Side-chain replacements in a minibinder against a toxin

The target is a toxin, possibly a single domain of it.

Target sequence: MSDEPQWRWEYDPDAAHVIGGLPDHVTAEVERLAGELVALAEASVDITDIGEGPKRGASGGVRRLPLLTEGWFYALPLPRLRLVAIVRVIPPFAHL

Starting binder sequence: GLRRMFREVLDAIRADPLGGPETVAQVEALLDLLEAAGPSLATLRRYRRIARRRVEAARRLAERRGGDPEEEAALFREVAIVLDALMRRQ

Modelled complex:
Amino acid sequence: MSDEPQWRWEYDPDAAHVIGGLPDHVTAEVERLAGELVALAEASVDITDIGEGPKRGASGGVRRLPLLTEGWFYALPLPRLRLVAIVRVIPPFAHL
Amino acid sequence: GLRRMFREVLDAIRADPLGGPETVAQVEALLDLLEAAGPSLATLRRYRRIARRRVEAARRLAERRGGDPEEEAALFREVAIVLDALMRRQ
């Protein structure tokens, strides 16, 4: 087993702020995709440039990723902490 | 120890800042004040609160200007998360 901390994900600042009031199937998919990001990072894939990033930036920063057909979620990979912070979820029917 | 970890984290953020020039300058000024004040638990809590306020301010400004709130707030959010992690190691 490695001495390095395992990658993990968490909602930031917390689940209530990020996914409060969303349907269970939306949050289940966010959590599945967050787990996939963690799995990629554990396999040494660079997740700091996955999805859509800052228009003026290089790799790094917050990443916008598709969620279901018409939704999105925002992930902030922090490799120094081996952490993927999930910071916003836009469900497929964003005005709901 | 904690002091070394704190310095290493601050140096890493300064070496690879994300965001525009004004945001980077604000974060650098915050980190300079934090480094001068030292890494006590009270100081870490205070500057985490400041960073969290700056996250919301950046999000609101971006919304007014038609920008992406999460992109504009990301650097302050990283600072807040790093400060949380340092506090957990106490």

All structures and binding outcomes here are a model's predictions, not measurements.

What does Arg52Tyr/Asp68Tyr do to the starting binder? Its Arg52, in helix 3, forms a salt bridge with target Asp12, and its loop residue Asp68 hydrogen-bonds to target Tyr74.

Prediction: The pair is expected to hurt greatly, and the model cannot place the binder reliably. Bulky, neutral rings probably cannot reproduce one or both polar contacts.

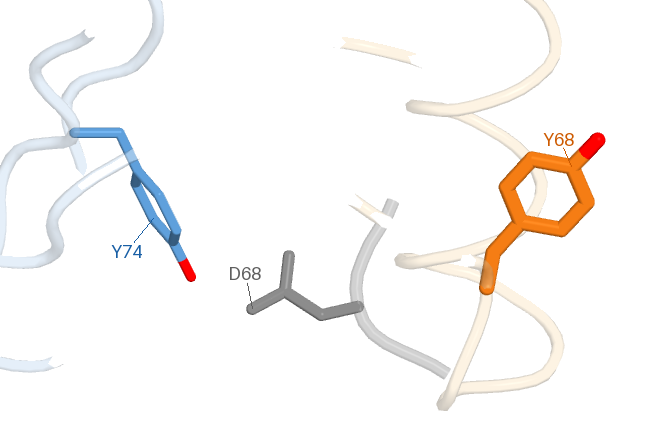
Asp68Tyr is overlaid on the earlier pose, with the old side chain gray, the new one orange and target Tyr74 blue. In every panel, a dashed line is a polar contact in that particular model; the description keeps to bonds found in a majority of the models.

How does Glu71Asn/Arg77His fare in helix 4? Glu71 touches target Pro54 and hydrogen-bonds to the target's Lys55 backbone. Arg77 lies against target Leu76 and Val87 and pairs with target Asp12.

Prediction: Binding is far less likely, by the model, and no dependable pose emerges. Histidine, shorter and mostly neutral, may miss Asp12, though Asn71 could also contribute.

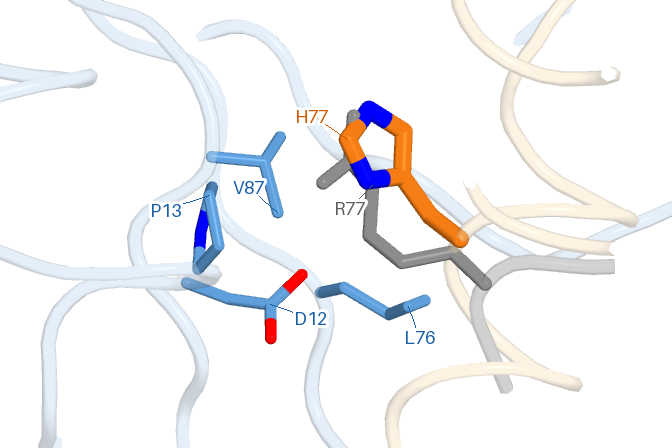
Arg77His is shown with target Asp12, Pro13, Leu76 and Val87.

What about Ile13Leu/Glu78Met? Ile13, in helix 1, has no lasting target contact, while Glu78, in helix 4, rests on target Leu78 and pairs with target Arg80.

Prediction: This variant is expected to hurt, and its placement is uncertain. Methionine can cover a leucine but cannot form a salt bridge, which may explain the loss.

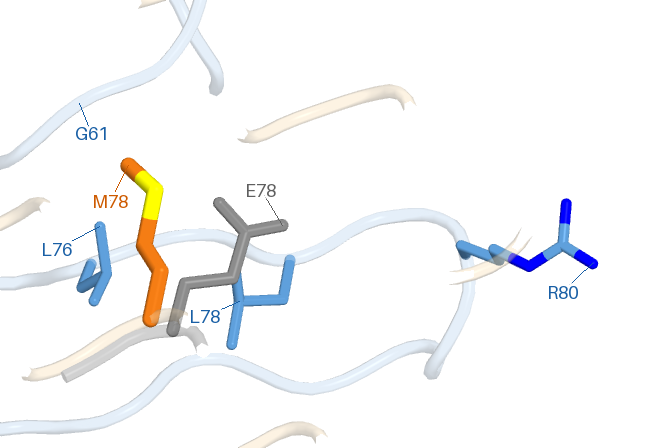
Glu78Met is shown with target Gly61, Leu76, Leu78 and Arg80.

What follows from Ala12Ser/Glu70Pro? Binder Ala12, in helix 1, grazes target Arg80, and Glu70, in helix 4, lies against target Tyr74 and Arg88.

Prediction: The model finds binding much less likely and gives no trustworthy pose. Proline removes a charge and restricts the backbone, so it is the likelier cause.

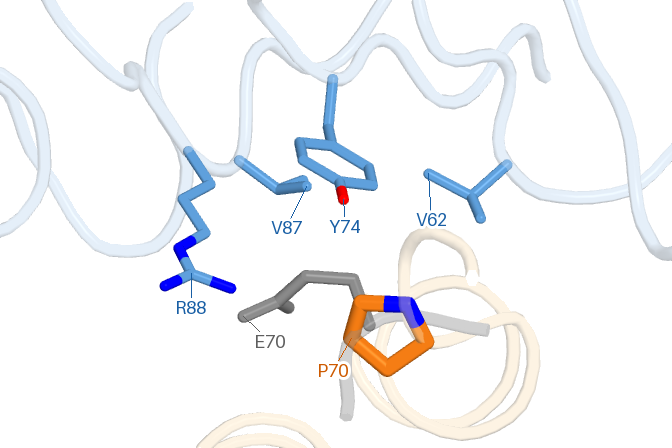
Glu70Pro is overlaid on the earlier pose beside target Val62, Tyr74, Val87 and Arg88.

How does Ile13Val/Arg77Ser compare? Ile13 makes no regular target contact, whereas Arg77 spans target Asp12, Leu76 and Val87.

Prediction: These replacements should hurt badly, and the pose is unresolved. Serine presumably lacks both the reach and the charge of arginine. The start remains the running best.

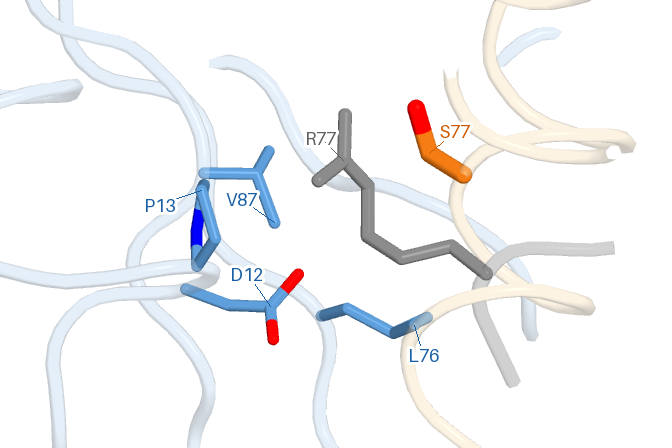
Arg77Ser is shown with target Asp12, Pro13, Leu76 and Val87.

What does Ala29Asp/Leu75Asn change? Neither Ala29, in helix 2, nor Leu75, in helix 4, touches the target consistently.

Prediction: The pair is expected to help, and this variant becomes the running best. The new residues make no lasting contact either, so contacts do not explain the gain.

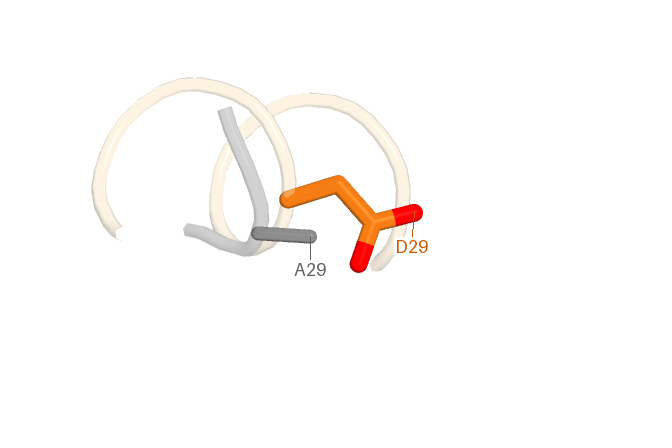
Ala29Asp is shown with no target residue close enough to draw.

What happens with Arg52Asn/Arg77Leu? Both binder arginines form salt bridges with target Asp12. Arg52 also touches target Pro13, and Arg77 target Val87.

Prediction: By the model, binding becomes far less likely, with no settled pose. Leucine could offer nonpolar packing, but neither new residue can balance the aspartate's charge, a plausible reason for the drop.

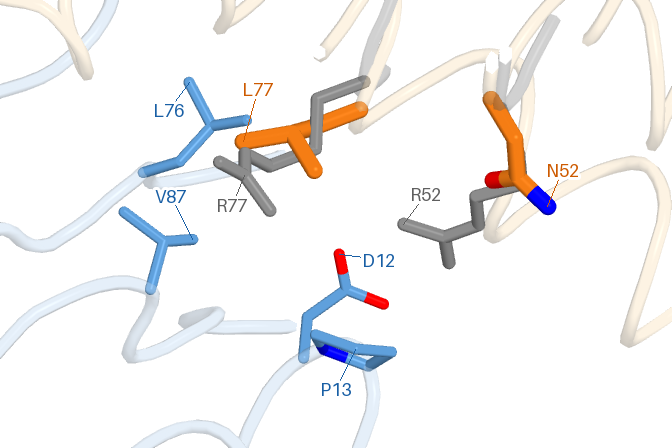
Arg52Asn/Arg77Leu is overlaid on the earlier pose beside target Asp12, Pro13, Leu76 and Val87.

Where does Glu63Val/Asp84Lys lead? Glu63, in helix 3, has no regular target partner, and Asp84, in helix 4, sits near target Asp12.

Prediction: This variant is more likely to bind, by the model, and both replacements carry forward. Lys84 forms salt bridges with target Glu10 and Asp12, although binder Glu70 loses one with target Arg88. Turning repulsion into attraction probably drives the gain, but Val63, which makes no lasting contact, is not tested separately.

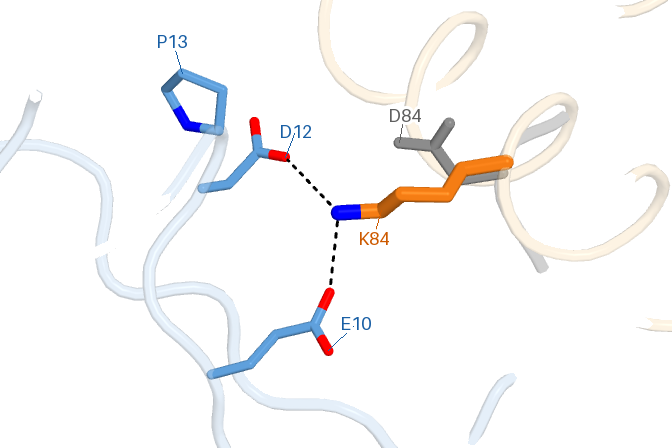
Asp84Lys is shown with target Glu10, Asp12 and Pro13.

What is the effect of Glu8Lys/Asp68Ile? Binder Glu8, in helix 1, brushes target Arg80, and Asp68 hydrogen-bonds to target Tyr74.

Prediction: The change is expected to hurt severely. Lys8 has no stable contact, Ile68 touches Tyr74 without the hydrogen bond, and binder Glu78 loses its bridge to target Arg80. The lost polar links may outweigh the new packing.

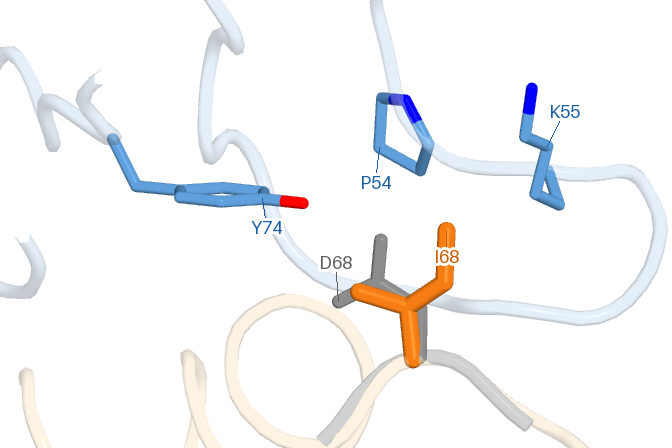
Asp68Ile is shown with target Pro54, Lys55 and Tyr74.

How does Ile81Thr/Val82Ile do in helix 4? Binder Ile81 sits against target Asp12 and Leu78, and Val82 just reaches target Leu81.

Prediction: Modelled binding is much less likely, and the binder has no reliable placement. Smaller, polar threonine may cover Leu78 poorly, or the larger Ile82 may crowd its neighbours.

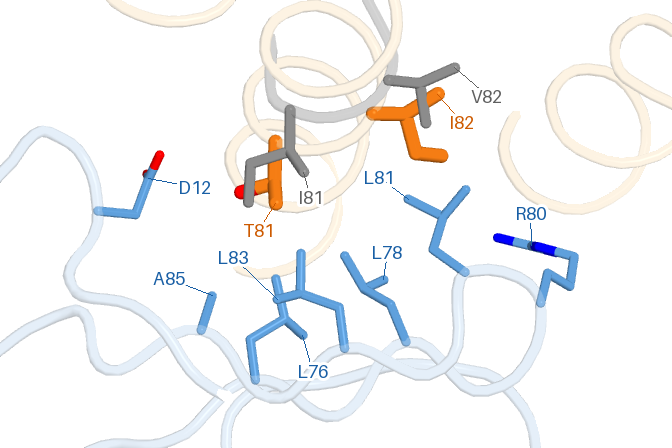
Ile81Thr/Val82Ile is shown with target residues including Asp12, Leu78 and Leu81.

What comes of Asp68Val/Glu72Gln? Asp68 hydrogen-bonds to target Tyr74, and Glu72, in helix 4, forms a salt bridge with target Arg56.

Prediction: Together they are expected to hurt greatly. Neither new residue holds a target contact, and binder Lys84 and Arg88 lose their bridges to target Asp12 and Glu10, respectively. One or both of the replaced acids may help seat the whole helix.

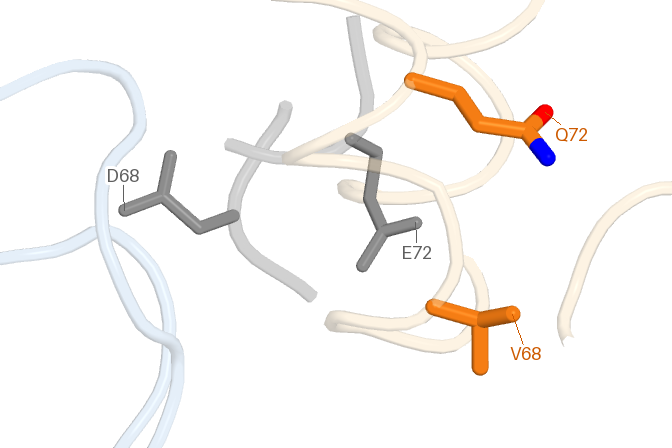
Asp68Val/Glu72Gln is shown with the old binder laid onto the new pose and no target residue close enough to draw.

What about Arg14Glu/Asn75Leu, which returns leucine to position 75? Arg14, in helix 1, has no consistent target contact, and Asn75 grazes target Ser59.

Prediction: Binding is far more likely, by the model, making this the running best. Leu75 only brushes target Gly60, but the pose shifts and helix 2 engages target Arg80: binder Glu28 adds a salt bridge and a backbone hydrogen bond, and Leu31 adds packing. Binder Glu78 gives up its bridge to Arg80, and Arg77 its hydrogen bond to the target's Asp12 backbone. The new seating probably explains the gain, though neither replacement can be credited alone.

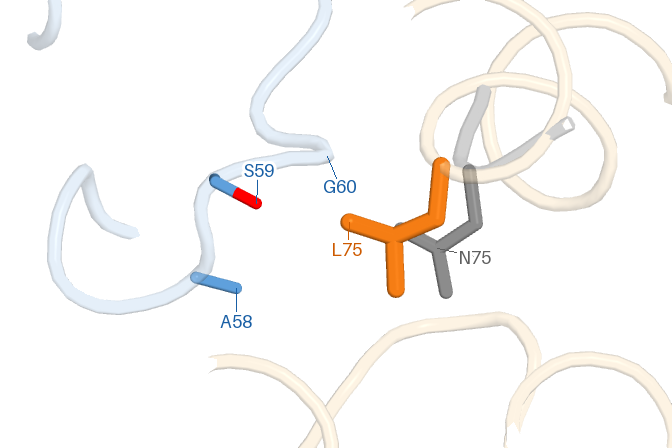
Asn75Leu is shown with target Ala58, Ser59 and Gly60.

How does Gly19Leu/Ala85Val compare? Gly19, in a binder loop, lightly touches target Ala58, and Ala85, in helix 4, rests against target Leu81.

Prediction: The model expects this to hurt. Leu19 finds no regular partner, and Val85 keeps the same one. Contacts say little here, but the loop may need glycine's flexibility, and valine suits helices less well than alanine.

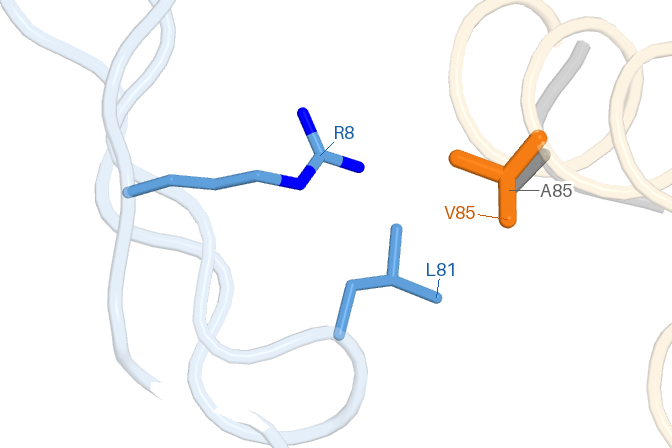
Ala85Val is shown with target Arg8 and Leu81.

What does Arg52Glu/Ala74Leu do? Arg52 pairs with target Asp12 and touches target Pro13, while binder Ala74, in helix 4, meets target Val62.

Prediction: The variant is much less likely to bind, by the model. Glu52 makes no lasting contact, Leu74 still meets Val62, and binder Asp68 loses target Tyr74. New contacts elsewhere, including backbone hydrogen bonds from binder Arg77 and Lys84, do not compensate. Asp12 probably repels the glutamate, and leucine's bulk may also disturb the fit.

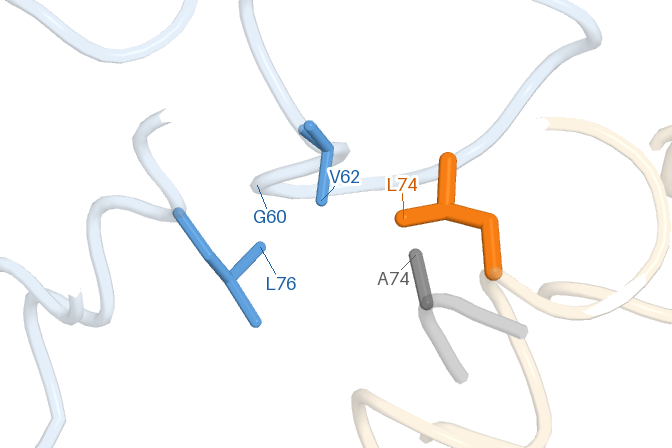
Ala74Leu is shown with target Gly60, Val62 and Leu76.

What follows from Leu31Ala/Asp32Glu in helix 2? Leu31 lies against target Arg80, and Asp32 forms a salt bridge with it.

Prediction: Expected binding is about unchanged, and the running best stays. Ala31 keeps the packing and Glu32 the bridge, although binder Glu28 loses its backbone hydrogen bond and Val82 its contact with target Leu81. These positions seem to tolerate some change in size when their chemistry is preserved.

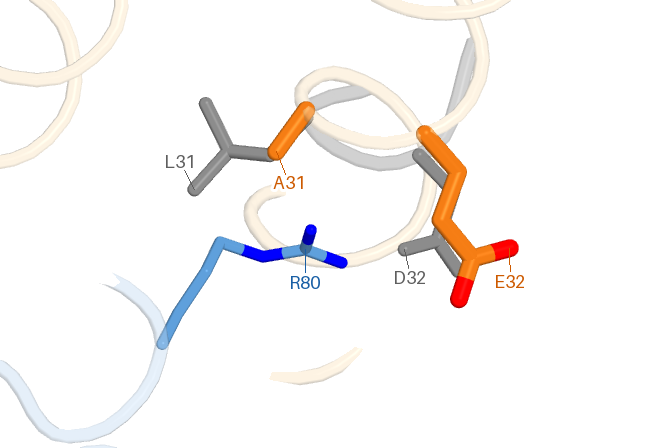
Leu31Ala/Asp32Glu is shown with target Arg80.

How does Arg48Trp/Arg77Lys fare? Arg48, in helix 3, skims target Pro13, and Arg77 pairs with target Asp12 while covering target Leu76 and Val87.

Prediction: The pair is expected to hurt badly, leaving the pose uncertain. Lysine keeps the charge, so arginine's broad, flat tip may matter too, although the bulky tryptophan could also be responsible.

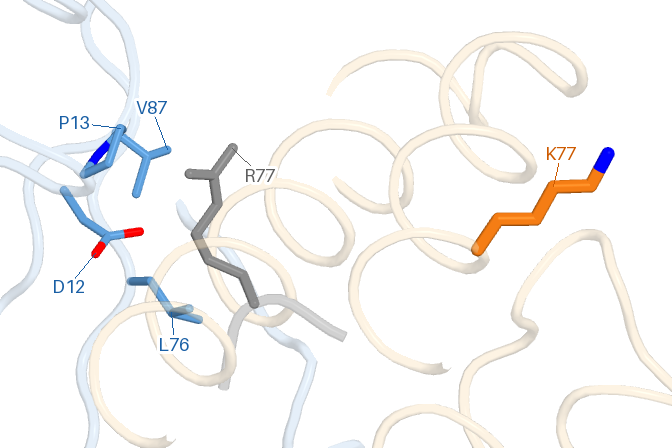
Arg77Lys is overlaid on the earlier pose beside target Asp12, Pro13, Leu76 and Val87.

What happens with Leu31Asp/Pro69Glu? Leu31 rests on target Arg80, and Pro69, at the start of helix 4, just reaches target Arg88.

Prediction: Computed binding is far less likely, and no clear pose emerges. Although both acids are introduced near arginines, losing leucine's nonpolar surface or proline's rigid helix start may unsettle the binder's fold.

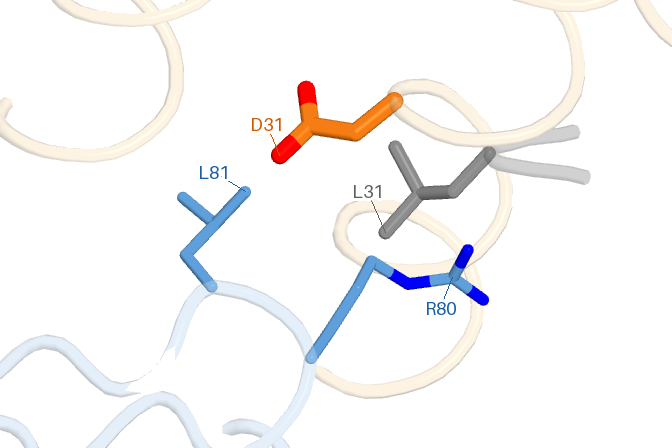
Leu31Asp is overlaid on the earlier pose beside target Arg80 and Leu81.

The overall best design carries Arg14Glu/Ala29Asp/Glu63Val/Asp84Lys, with position 75 back to leucine. By the model, it is far more likely to bind than the start, and its interface is predicted with confidence.

Final binder sequence: GLRRMFREVLDAIEADPLGGPETVAQVEDLLDLLEAAGPSLATLRRYRRIARRRVEAARRLAVRRGGDPEEEAALFREVAIVLKALMRRQ

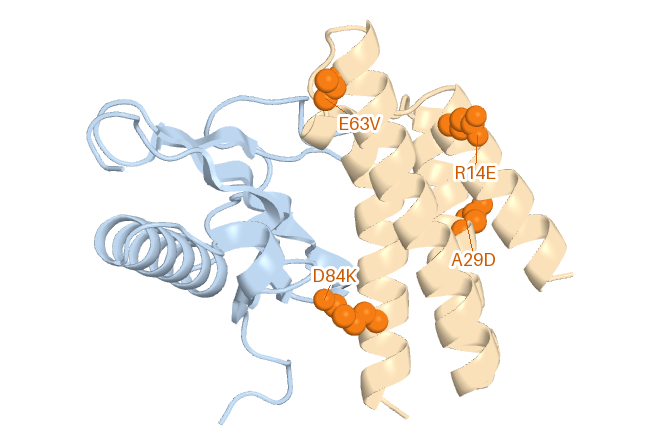
The final complex shows the target in pale blue, the binder in pale orange and side chains that differ from the start as orange spheres.

The predictions favor positive side chains around target Glu10 and Asp12, supplied by binder Arg52, Arg77, Lys84 and Arg88. Every variant replacing Arg52 or Arg77 fares far worse, though none changes either alone. Target Arg80 calls for the opposite charge, from binder Glu28, Asp32 and Glu35, with a nonpolar residue at 31.

The model also favors nonpolar residues at binder positions 74, 81, 82 and 85, against target Val62, Leu78 and Leu81, with alanine the safer choice at 74 and 85. It favors keeping binder Asp68 and Glu70 beside target Tyr74, Glu71 on target Pro54, and Glu78 by target Ser59 and Leu78. The paired results suggest avoiding acids near target Asp12, hydrophobic replacements at binder position 68, proline at 70, and polar residues at 31 or 81.